Minibinder substitutions against sepiapterin reductase

Target, sepiapterin reductase: MTKVILITGCSSGLGVSIAVQAAQAGHTVYATMRNLSKRGALDTAASEAGVSLNVLALDVQDSATIVSAVGAIIAKEGRIDTLINNAGAGYVRSTEQALEEDISWVMDVNFMGVVRCTKAVMPYMRKARAGHVITIGSVGGLVGQPFNEIYCGAKFGVEGYMEAMASYITPSFGIHFTTVEPGGIVSEFANSALKQIEASGGMLDDEYTPILQAYIGGATSRQSGDVYQTADEVASVVMDVLGAENPPVRCRTSNWGEDLCQLKTGLDPDGKKLQAKIVEQFLGQ

Starting binder: SDNDTIEELEAKLAEVEEEIEETRALVEYYQKLLIKVMKAGGKNSKAIQKIIMGILSPLFIALMWLKGKRHRLKKKIEKKKKEQ

The two are predicted to dock like this:
């Protein structure tokens, strides 16, 4: 069945892969990005795949752009069947070293951006008694990692937010909530984290420095054979979730991610046992 | 030194910016190669991925140091211009 799909963060990386694969599957895709001048990678990938996409401006930090993009889609299509919250940014800094404005920015893009976009589509999905909100989380939303505590905080917040929505919106209005939890995606996180660390002074020269260098060395060399996926591989998992009749509440995208998260998710890998328990406990269903 | 003129600091900044671009280009090259190896697959894919990651790790570290050096030079230049 053809779906109308809204995707955030489509100027590069995973967002490009998801947008192209969704269009290849025959869906009506609205690929969005903060700055339309950055659409080149998306346009090239769509052309090479022989697909057509709709491209709109949408900044997850700016509610007016979200309302405008959602309004344009509803005006043209009459519905939004799927929201894919993909926009996000990496951040690697010890808490002691991080500037508070950078911390606020990380929370705003990675957590509040999800909330704003979800809020904007909810009235339409609720009236339709149908919809699927798919949010690109991270294994960092389940497991804290060195120097990632601020990013992990935002991604942990996404996990709690999505679980809470799934616990009552799903049984009440038929709208599904899935968090897709990738591990390392080649280029995307590292490039974003490098950009952010530059803005706050690059490598600092203090007692954290040798620890950070050891972490970077370990993350890239000790785990390299199993840790990383391509954007297309992760997008394929997103497409499986989108096509599922009974989608999971959460899923990892790789065996490495599954193993890393096993102590948190091993008793309930797709999150449905917990969903059912909370629905029964608090709603009597 | 602390006695460097603005002109001398700007020359040092230009050298650092060149090193950043060279290092960034190498990072980009090996990231693209890593993706290509991953997509191609094959019996040696994981071994080759490990080699490429071993090349990338020191390049990431070097790039972070260079970006820090650039940041500190820019602050020194800004401070000296305000003192004029």
């Amino acid at each position: 069945m053809t779906k109308v799909i809204l995707i955030t963060g489509c100027s590069s990386g995973l967002g490009v892969s998801i947008a192209v694969q969704a269009a290849q599957a025959g869906h009506t895709v609205y690929a969005t990005m903060r700055n339309l001048s950055k659409r080149g990678a998306l346009d090239t990938a769509a052309s090479e795949a022989g697909v057509s996409l709709n491209v709109l401006a949408l900044d997850v930090q700016d509610s007016a752009t979200i309302v405008s993009a959602v309004g344009a889609i509803i005006a043209k299509e009459g519905r939004i069947d799927t929201l894919i919250n993909n926009a996000g940014a990496g951040y690697v800094r010890s808490t002691e070293q991080a500037l508070e404005e950078d911390i606020s920015w990380v929370m705003d893009v990675n957590f509040m951006g999800v909330v704003r976009c979800t809020k904007a589509v909810m009235p339409y999905m609720r009236k339709a008694r149908a919809g699927h909100v798919i949010t690109i989380g991270s294994v960092g939303g389940l497991v804290g990692q060195p120097f990632n505590e601020i990013y992990c905080g935002a991604k942990f917040g996404v996990e709690g937010y999505m679980e809470a929505m799934a616990s009552y919106i799903t049984p009440s209005f038929g709208i599904h909530f899935t968090t897709v939890e990738p591990g390392g995606i080649v280029s995307e996180f590292a490039n974003s984290a490098l950009k952010q660390i530059e803005a706050s002074g690059g490598m600092l020269d203090d007692e954290y420095t040798p620890i950070l260098q050891a972490y970077i060395g370990g993350a890239t060399s000790r785990q390299s054979g199993d840790v990383y996926q391509t954007a297309d591989e992760v997008a394929s998992v997103v497409m499986d979730v989108l096509g599922a009749e009974n989608p999971p509440v959460r899923c990892r995208t790789s065996n490495w991610g599954e193993d890393l998260c096993q102590l948190k998710t091993g008793l309930d890998p797709d999150g449905k046992k917990l969903q059912a328990k909370i629905v029964e406990q608090f709603l009597g269903q | 030194s602390d006695n460097d003129t603005i002109e001398e600091l700007e020359a040092k900044l230009a050298e650092v910016e060149e090193e950043i671009e060279e290092t960034r280009a190498l990072v980009e090259y090996y990231q693209k190669l890593l993706i290509k190896v991953m997509k191609a697959g094959g019996k040696n894919s994981k071994a080759i991925q490990k080699i490429i990651m071993g090349i990338l790790s020191p390049l990431f570290i070097a790039l972070m140091w260079l970006k820090g050096k650039r940041h500190r030079l820019k602050k020194k230049i800004e401070k000296k211009k305000k003192e004029q």

All structures and outcomes here come from computed predictions rather than measurements.

1. Against the target, the design with binder Ser57 to Asn and Ile61 to Thr was predicted to perform far worse than the start, which remained the running best. On the binder's second helix, Ser57 had hydrogen-bonded to target Thr220, and Ile61 had rested against target Gln213 and Ile216. The variant could not be placed reliably. A smaller, polar threonine may have weakened the hydrophobic contact, but either substitution could be responsible.

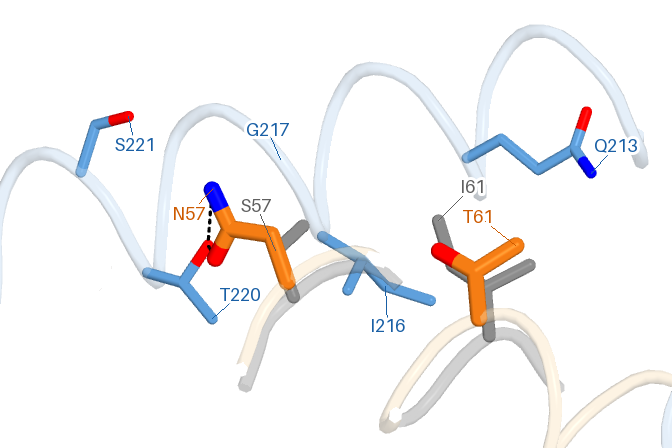
Ser57 to Asn and Ile61 to Thr, with old side chains in gray, new ones in orange, and target residues including Gln213, Ile216 and Thr220 in blue. Only one of the repeated predictions is pictured each time, with dashes for its possible hydrogen bonds; the description keeps to bonds found in a majority of the models.

2. With binder Lys67 to His and Gly68 to Tyr, predicted recognition of the target was far poorer than in the running best. Lys67, on helix 2, had formed a salt bridge with target Glu198, while Gly68 had just grazed target Gly201, Gly202 and Met203. No dependable complex emerged. A mostly neutral histidine would probably lose the bridge, and tyrosine might crowd that loop.

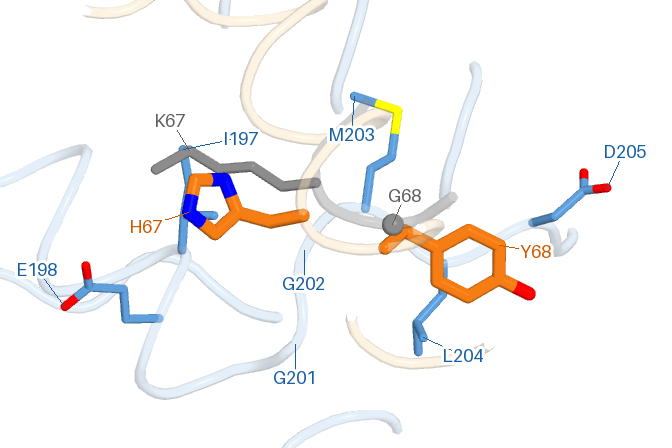
Lys67 to His and Gly68 to Tyr, near target Glu198, Gly201, Gly202 and Met203.

3. Scoring binder Met38 to Ser suggested much poorer binding to the target. From helix 1, Met38 had reached target loop residues Val186, Tyr228, Gln229 and Thr230. The variant's position was uncertain, but serine is probably too short and polar to fill the space between them.

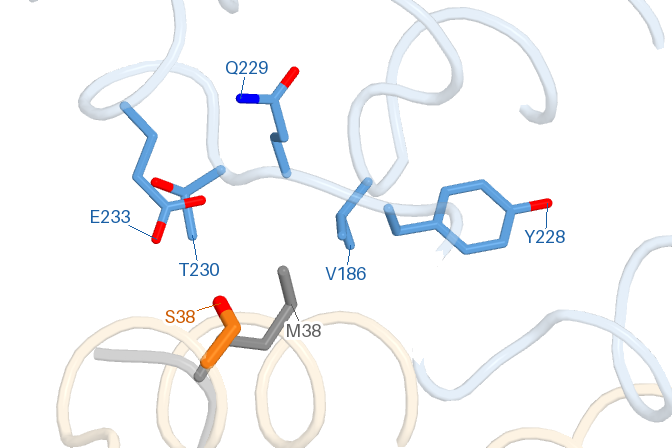
Met38 to Ser, laid onto the earlier design's pose, with target Val186, Tyr228, Gln229 and Thr230.

4. Binder Gln49 to Tyr seemed to hurt predicted binding badly. Gln49, on helix 2, had only brushed target Gly225, and the tyrosine design had no trustworthy bound arrangement. So slight a contact does not explain so large a loss.

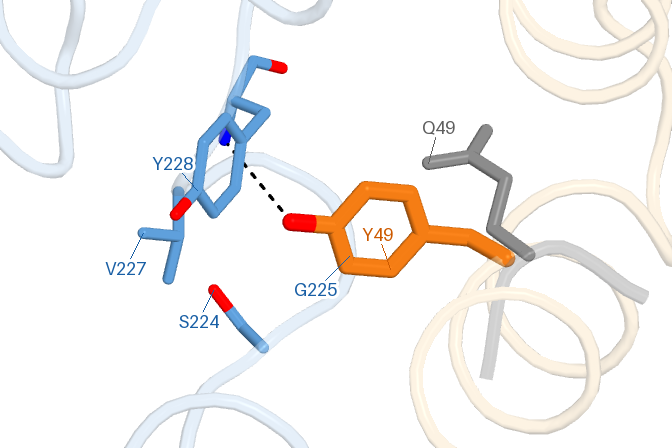
Gln49 to Tyr, with target Ser224, Gly225, Val227 and Tyr228.

5. The design with binder Gln49 to Thr and Met64 to Leu was computed to perform far worse than the running best. Unlike the peripheral Gln49, Met64 had lain against target Leu194 and Met203, with a backbone-to-backbone hydrogen bond to the latter. Leucine offers the same backbone groups, though its branched side chain may fit less well. With two substitutions and no reliable complex, the cause stayed open.

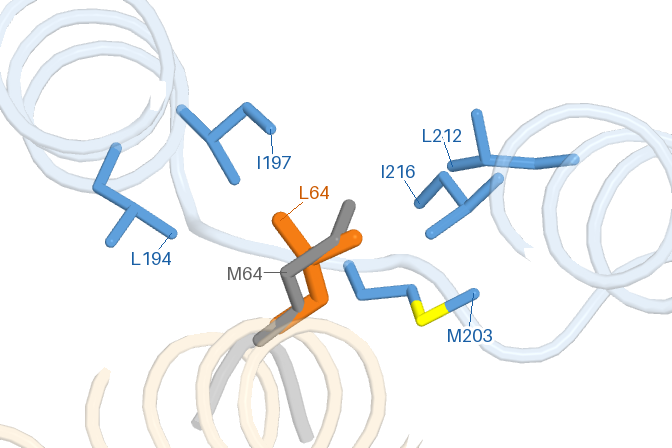
Met64 to Leu, among target Leu194, Ile197, Met203 and Ile216.

6. In the binder Trp65 to Val variant, modelled recognition was much poorer than in the running best. The tryptophan, on helix 2, had spread across target Met203, Asp205 and Thr209. The variant found no convincing placement, plausibly because valine covers much less surface and is also less comfortable in a helix.

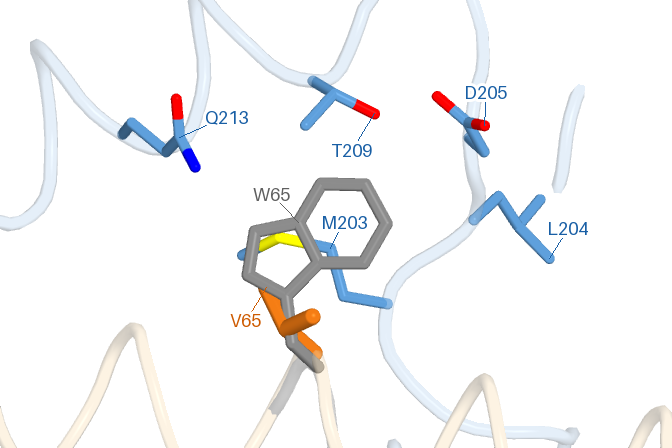
Trp65 to Val, with target Met203, Asp205, Thr209 and Gln213.

7. Scoring binder Trp65 to Phe suggested far poorer binding. Phenylalanine kept an aromatic ring at the position that had faced target Met203, Asp205 and Thr209, yet the complex could not be modelled with confidence. Aromatic character alone was apparently insufficient, and the indole's size or its NH group may matter.

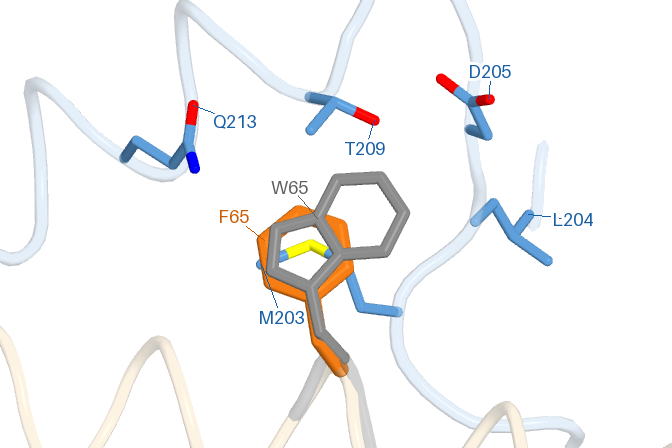
Trp65 to Phe, beside target Met203, Asp205, Thr209 and Gln213.

8. In the predictions, binder Ile35 to Glu seemed to hurt binding severely. Ile35, on helix 1, had made a hydrophobic contact with target Val186. The new contacts could not be determined, but pressing a carboxylate against valine would be expected to strip away its water without supplying a polar partner.

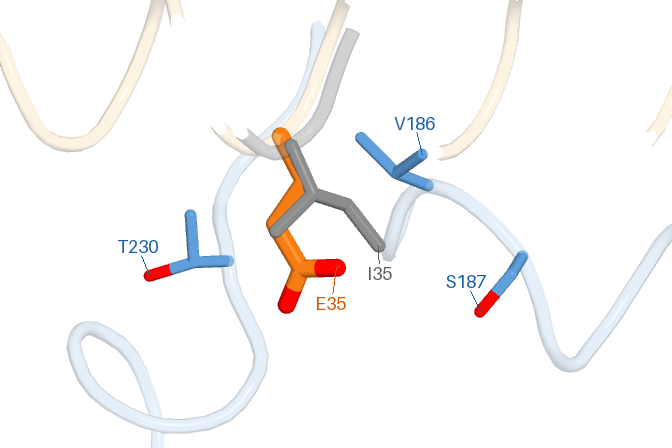
Ile35 to Glu, with target Val186, Ser187 and Thr230.

9. Against the target, the binder Gln49 to Leu variant was predicted to perform far worse than the running best. As with tyrosine, no credible complex resulted. Both substitutions made the position more hydrophobic, but the glutamine's faint contact with target Gly225 gave no clear reason for the sensitivity.

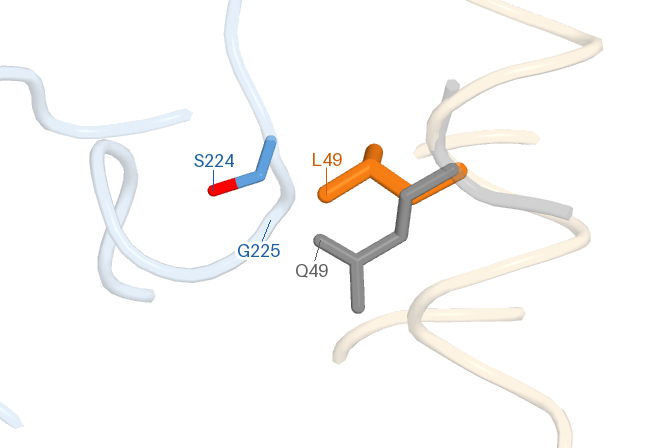
Gln49 to Leu, near target Ser224 and Gly225.

10. With binder Met38 to Lys, computed recognition was far poorer than in the running best, and the binder's placement became uncertain. Lysine is long and flexible like methionine, so reach alone seemed insufficient. Its charged tip may be poorly suited to the niche formed by target Val186, Tyr228, Gln229 and Thr230.

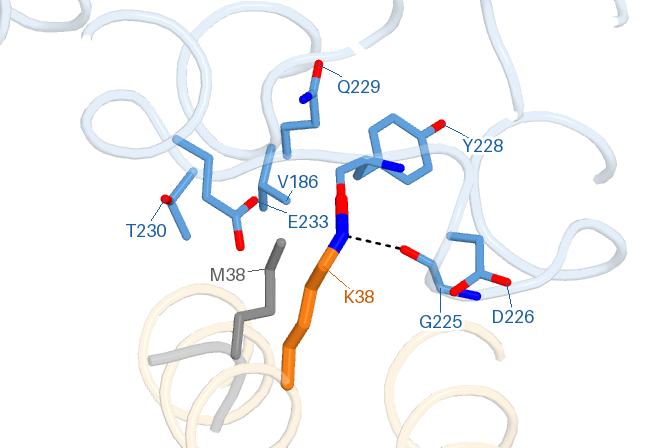
Met38 to Lys, among target Val186, Tyr228, Gln229 and Thr230.

11. Scoring binder Ser57 to Phe with Lys67 to Phe suggested much better binding, and this design became the running best. Position 57 traded its hydrogen bond to target Thr220 for packing against target Ile216, Ala219 and Thr220. Phe67 still lay against target Glu198 but could not form a salt bridge, and binder Arg24 on helix 1 now made one instead. Binder Met53 lost contact with target Thr220. Covering a largely nonpolar stretch of target helix with Phe57 may have driven the gain, although neither substitution was tested alone.

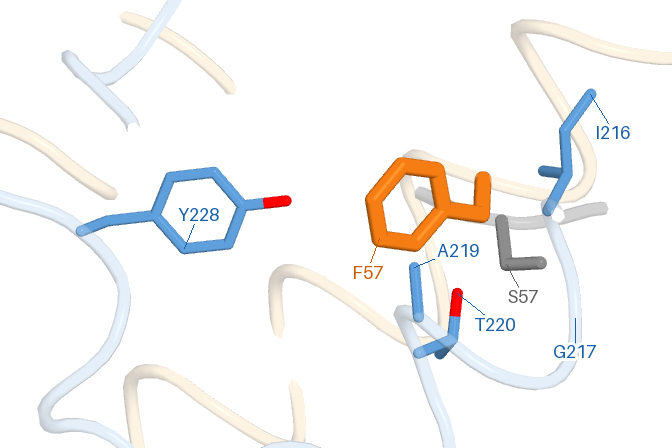
Ser57 to Phe, with target Ile216, Ala219, Thr220 and Tyr228.

12. Binder Gln49 to Ile with Phe67 to Leu seemed to hurt predicted binding greatly relative to the new running best. Gln49 had skimmed target Gly225 and Phe67 had leaned on target Glu198, but the variant gave no reliable structure for comparison. The earlier single substitutions made position 49 a reasonable suspect, without clearing Leu67.

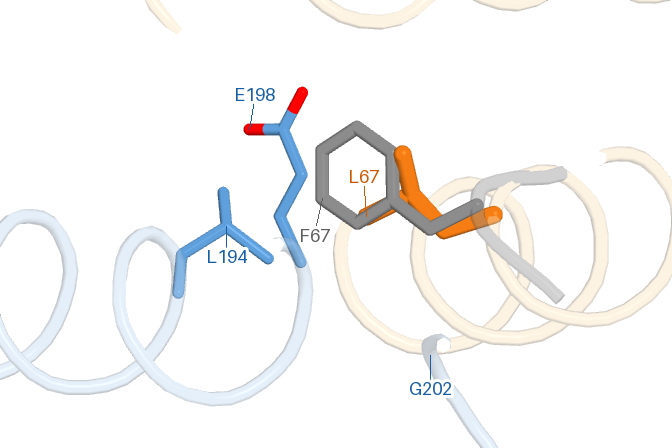
Phe67 to Leu, near target Leu194, Glu198 and Gly202.

13. The binder Phe60 to Tyr variant was predicted to perform better than the running best, and took its place. The ring, on helix 2, met target Ala190 and Leu194 both before and after. Elsewhere, binder Trp65 gained a hydrogen bond to target Gln213, and binder Met64 lost contact with target Ile216. The added hydroxyl had no evident partner, so the benefit may have come from a small shift in how the binder sat.

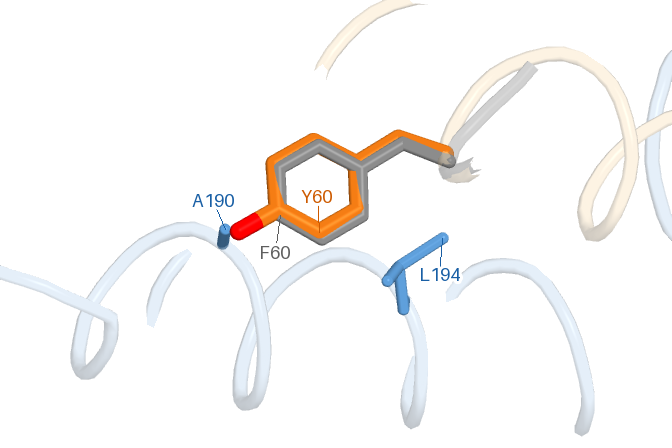
Phe60 to Tyr, with target Ala190 and Leu194.

14. With binder Arg24 to Lys and Phe67 to Leu, predicted recognition was poorer than in the running best. Lys24 kept the salt bridge to target Glu198, and Leu67 still touched that residue. Binder Phe57 gained contact with target Tyr228, binder Met64 regained target Ile216, and binder Arg72 hydrogen-bonded to the backbone of target Met203. However, the hydrogen bond from binder Trp65 to target Gln213 disappeared. That loss may have contributed, and the added contacts did not make this a better design.

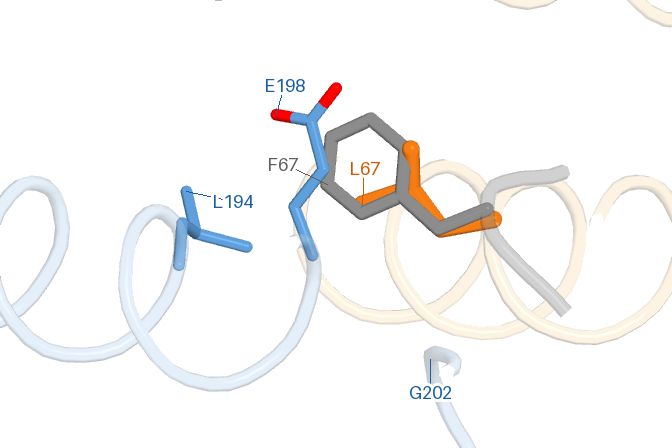
Phe67 to Leu, shown with target Leu194, Glu198 and Gly202.

15. Scoring binder Met38 to Glu with Leu63 to Ile suggested far poorer binding. Glu38 touched and hydrogen-bonded to target Thr230, but gave up target Val186, Tyr228 and Gln229 and brought its negative charge near target Asp232. Ile63, on helix 2, kept leucine's contact with target Leu194. Binder Ile61 lost its contact with target Gln213, and binder Trp65 its hydrogen bond there. Binder Phe57 exchanged target Ile216 for Tyr228, and binder Arg72 bonded to the target's Met203 backbone. Lost packing and repulsion at position 38 seemed the likeliest causes, though Ile63 could have contributed.

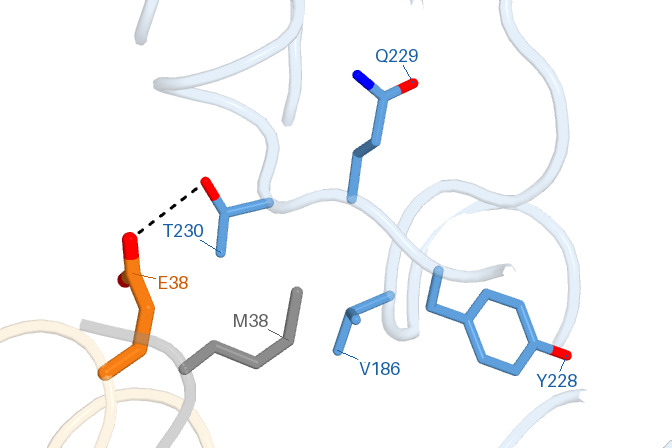
Met38 to Glu, with target Val186, Tyr228, Gln229 and Thr230.

16. Binder Gly68 to Met seemed binding-neutral in the predictions and was not carried forward. Where glycine had hardly reached the target loop, methionine lay against target Gly202 and Met203. There was evidently room for a flexible side chain, but the extra contact may have done no more than offset the cost of holding it still.

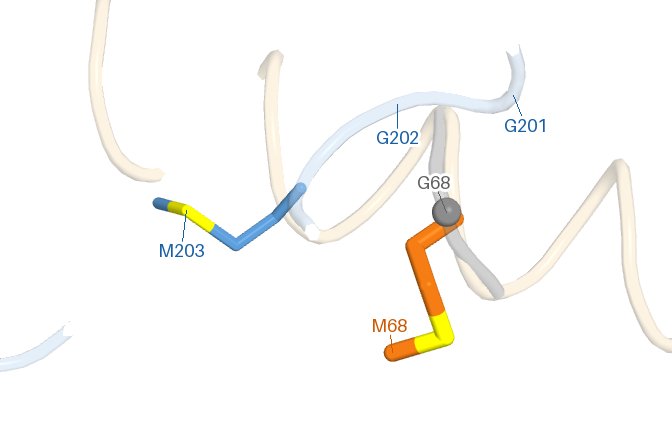
Gly68 to Met, beside target Gly201, Gly202 and Met203.

17. Against the target, the binder Phe67 to Tyr variant was predicted to perform on par with the running best, so Phe67 stayed. Either ring rested against target Glu198, and the hydroxyl made no apparent new interaction.

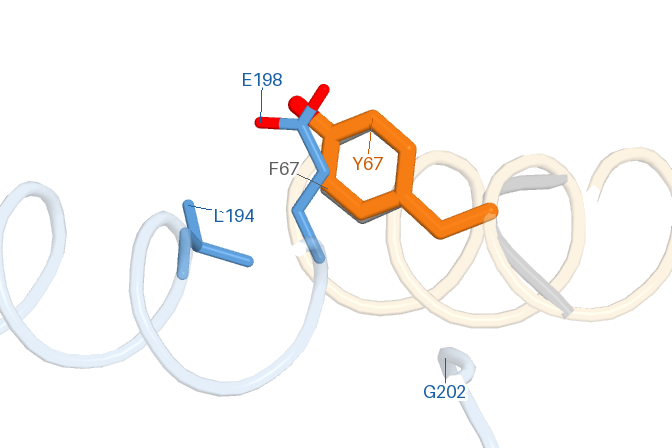
Phe67 to Tyr, with target Leu194, Glu198 and Gly202.

The overall best was design 13, which carried Ser57 to Phe, Phe60 to Tyr and Lys67 to Phe. It had a confidently modelled interface and was predicted to bind far better than the start.

Its sequence: SDNDTIEELEAKLAEVEEEIEETRALVEYYQKLLIKVMKAGGKNSKAIQKIIMGILFPLYIALMWLFGKRHRLKKKIEKKKKEQ

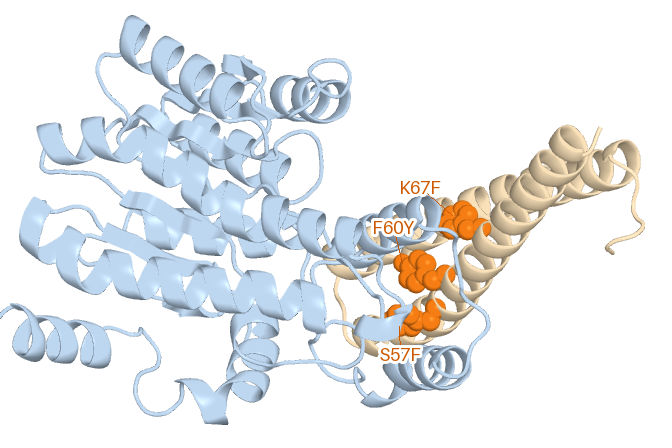
The whole final complex, with the target in pale blue, the binder in pale orange, and side chains that differ from the start as orange spheres.

For this target, the predictions favored a largely hydrophobic and aromatic face spread over two binder helices. On helix 1, they favored Ile35 against target Val186 and the long, uncharged Met38 among target Val186, Tyr228, Gln229 and Thr230. On helix 2, they favored Tyr60 over target Ala190 and Leu194, and the full indole of Trp65 across target Met203, Asp205 and Thr209, with a hydrogen bond to target Gln213. Binder Phe57, against target Ile216 and Ala219, was favored jointly with Phe67 beside target Glu198, where tyrosine served equally well and binder Arg24 and Arg70 supplied salt bridges. The binder's nonpolar Ile61 and Met64 also lined the interface, although neither was varied alone.

The predictions argued against serine or a charged residue at binder position 38, glutamate at 35, and smaller side chains at 65. Leucine at 67 appeared only in paired substitutions that fared worse. They also favored leaving binder Gln49 alone: it scarcely met the target, yet every design that replaced it fared far worse.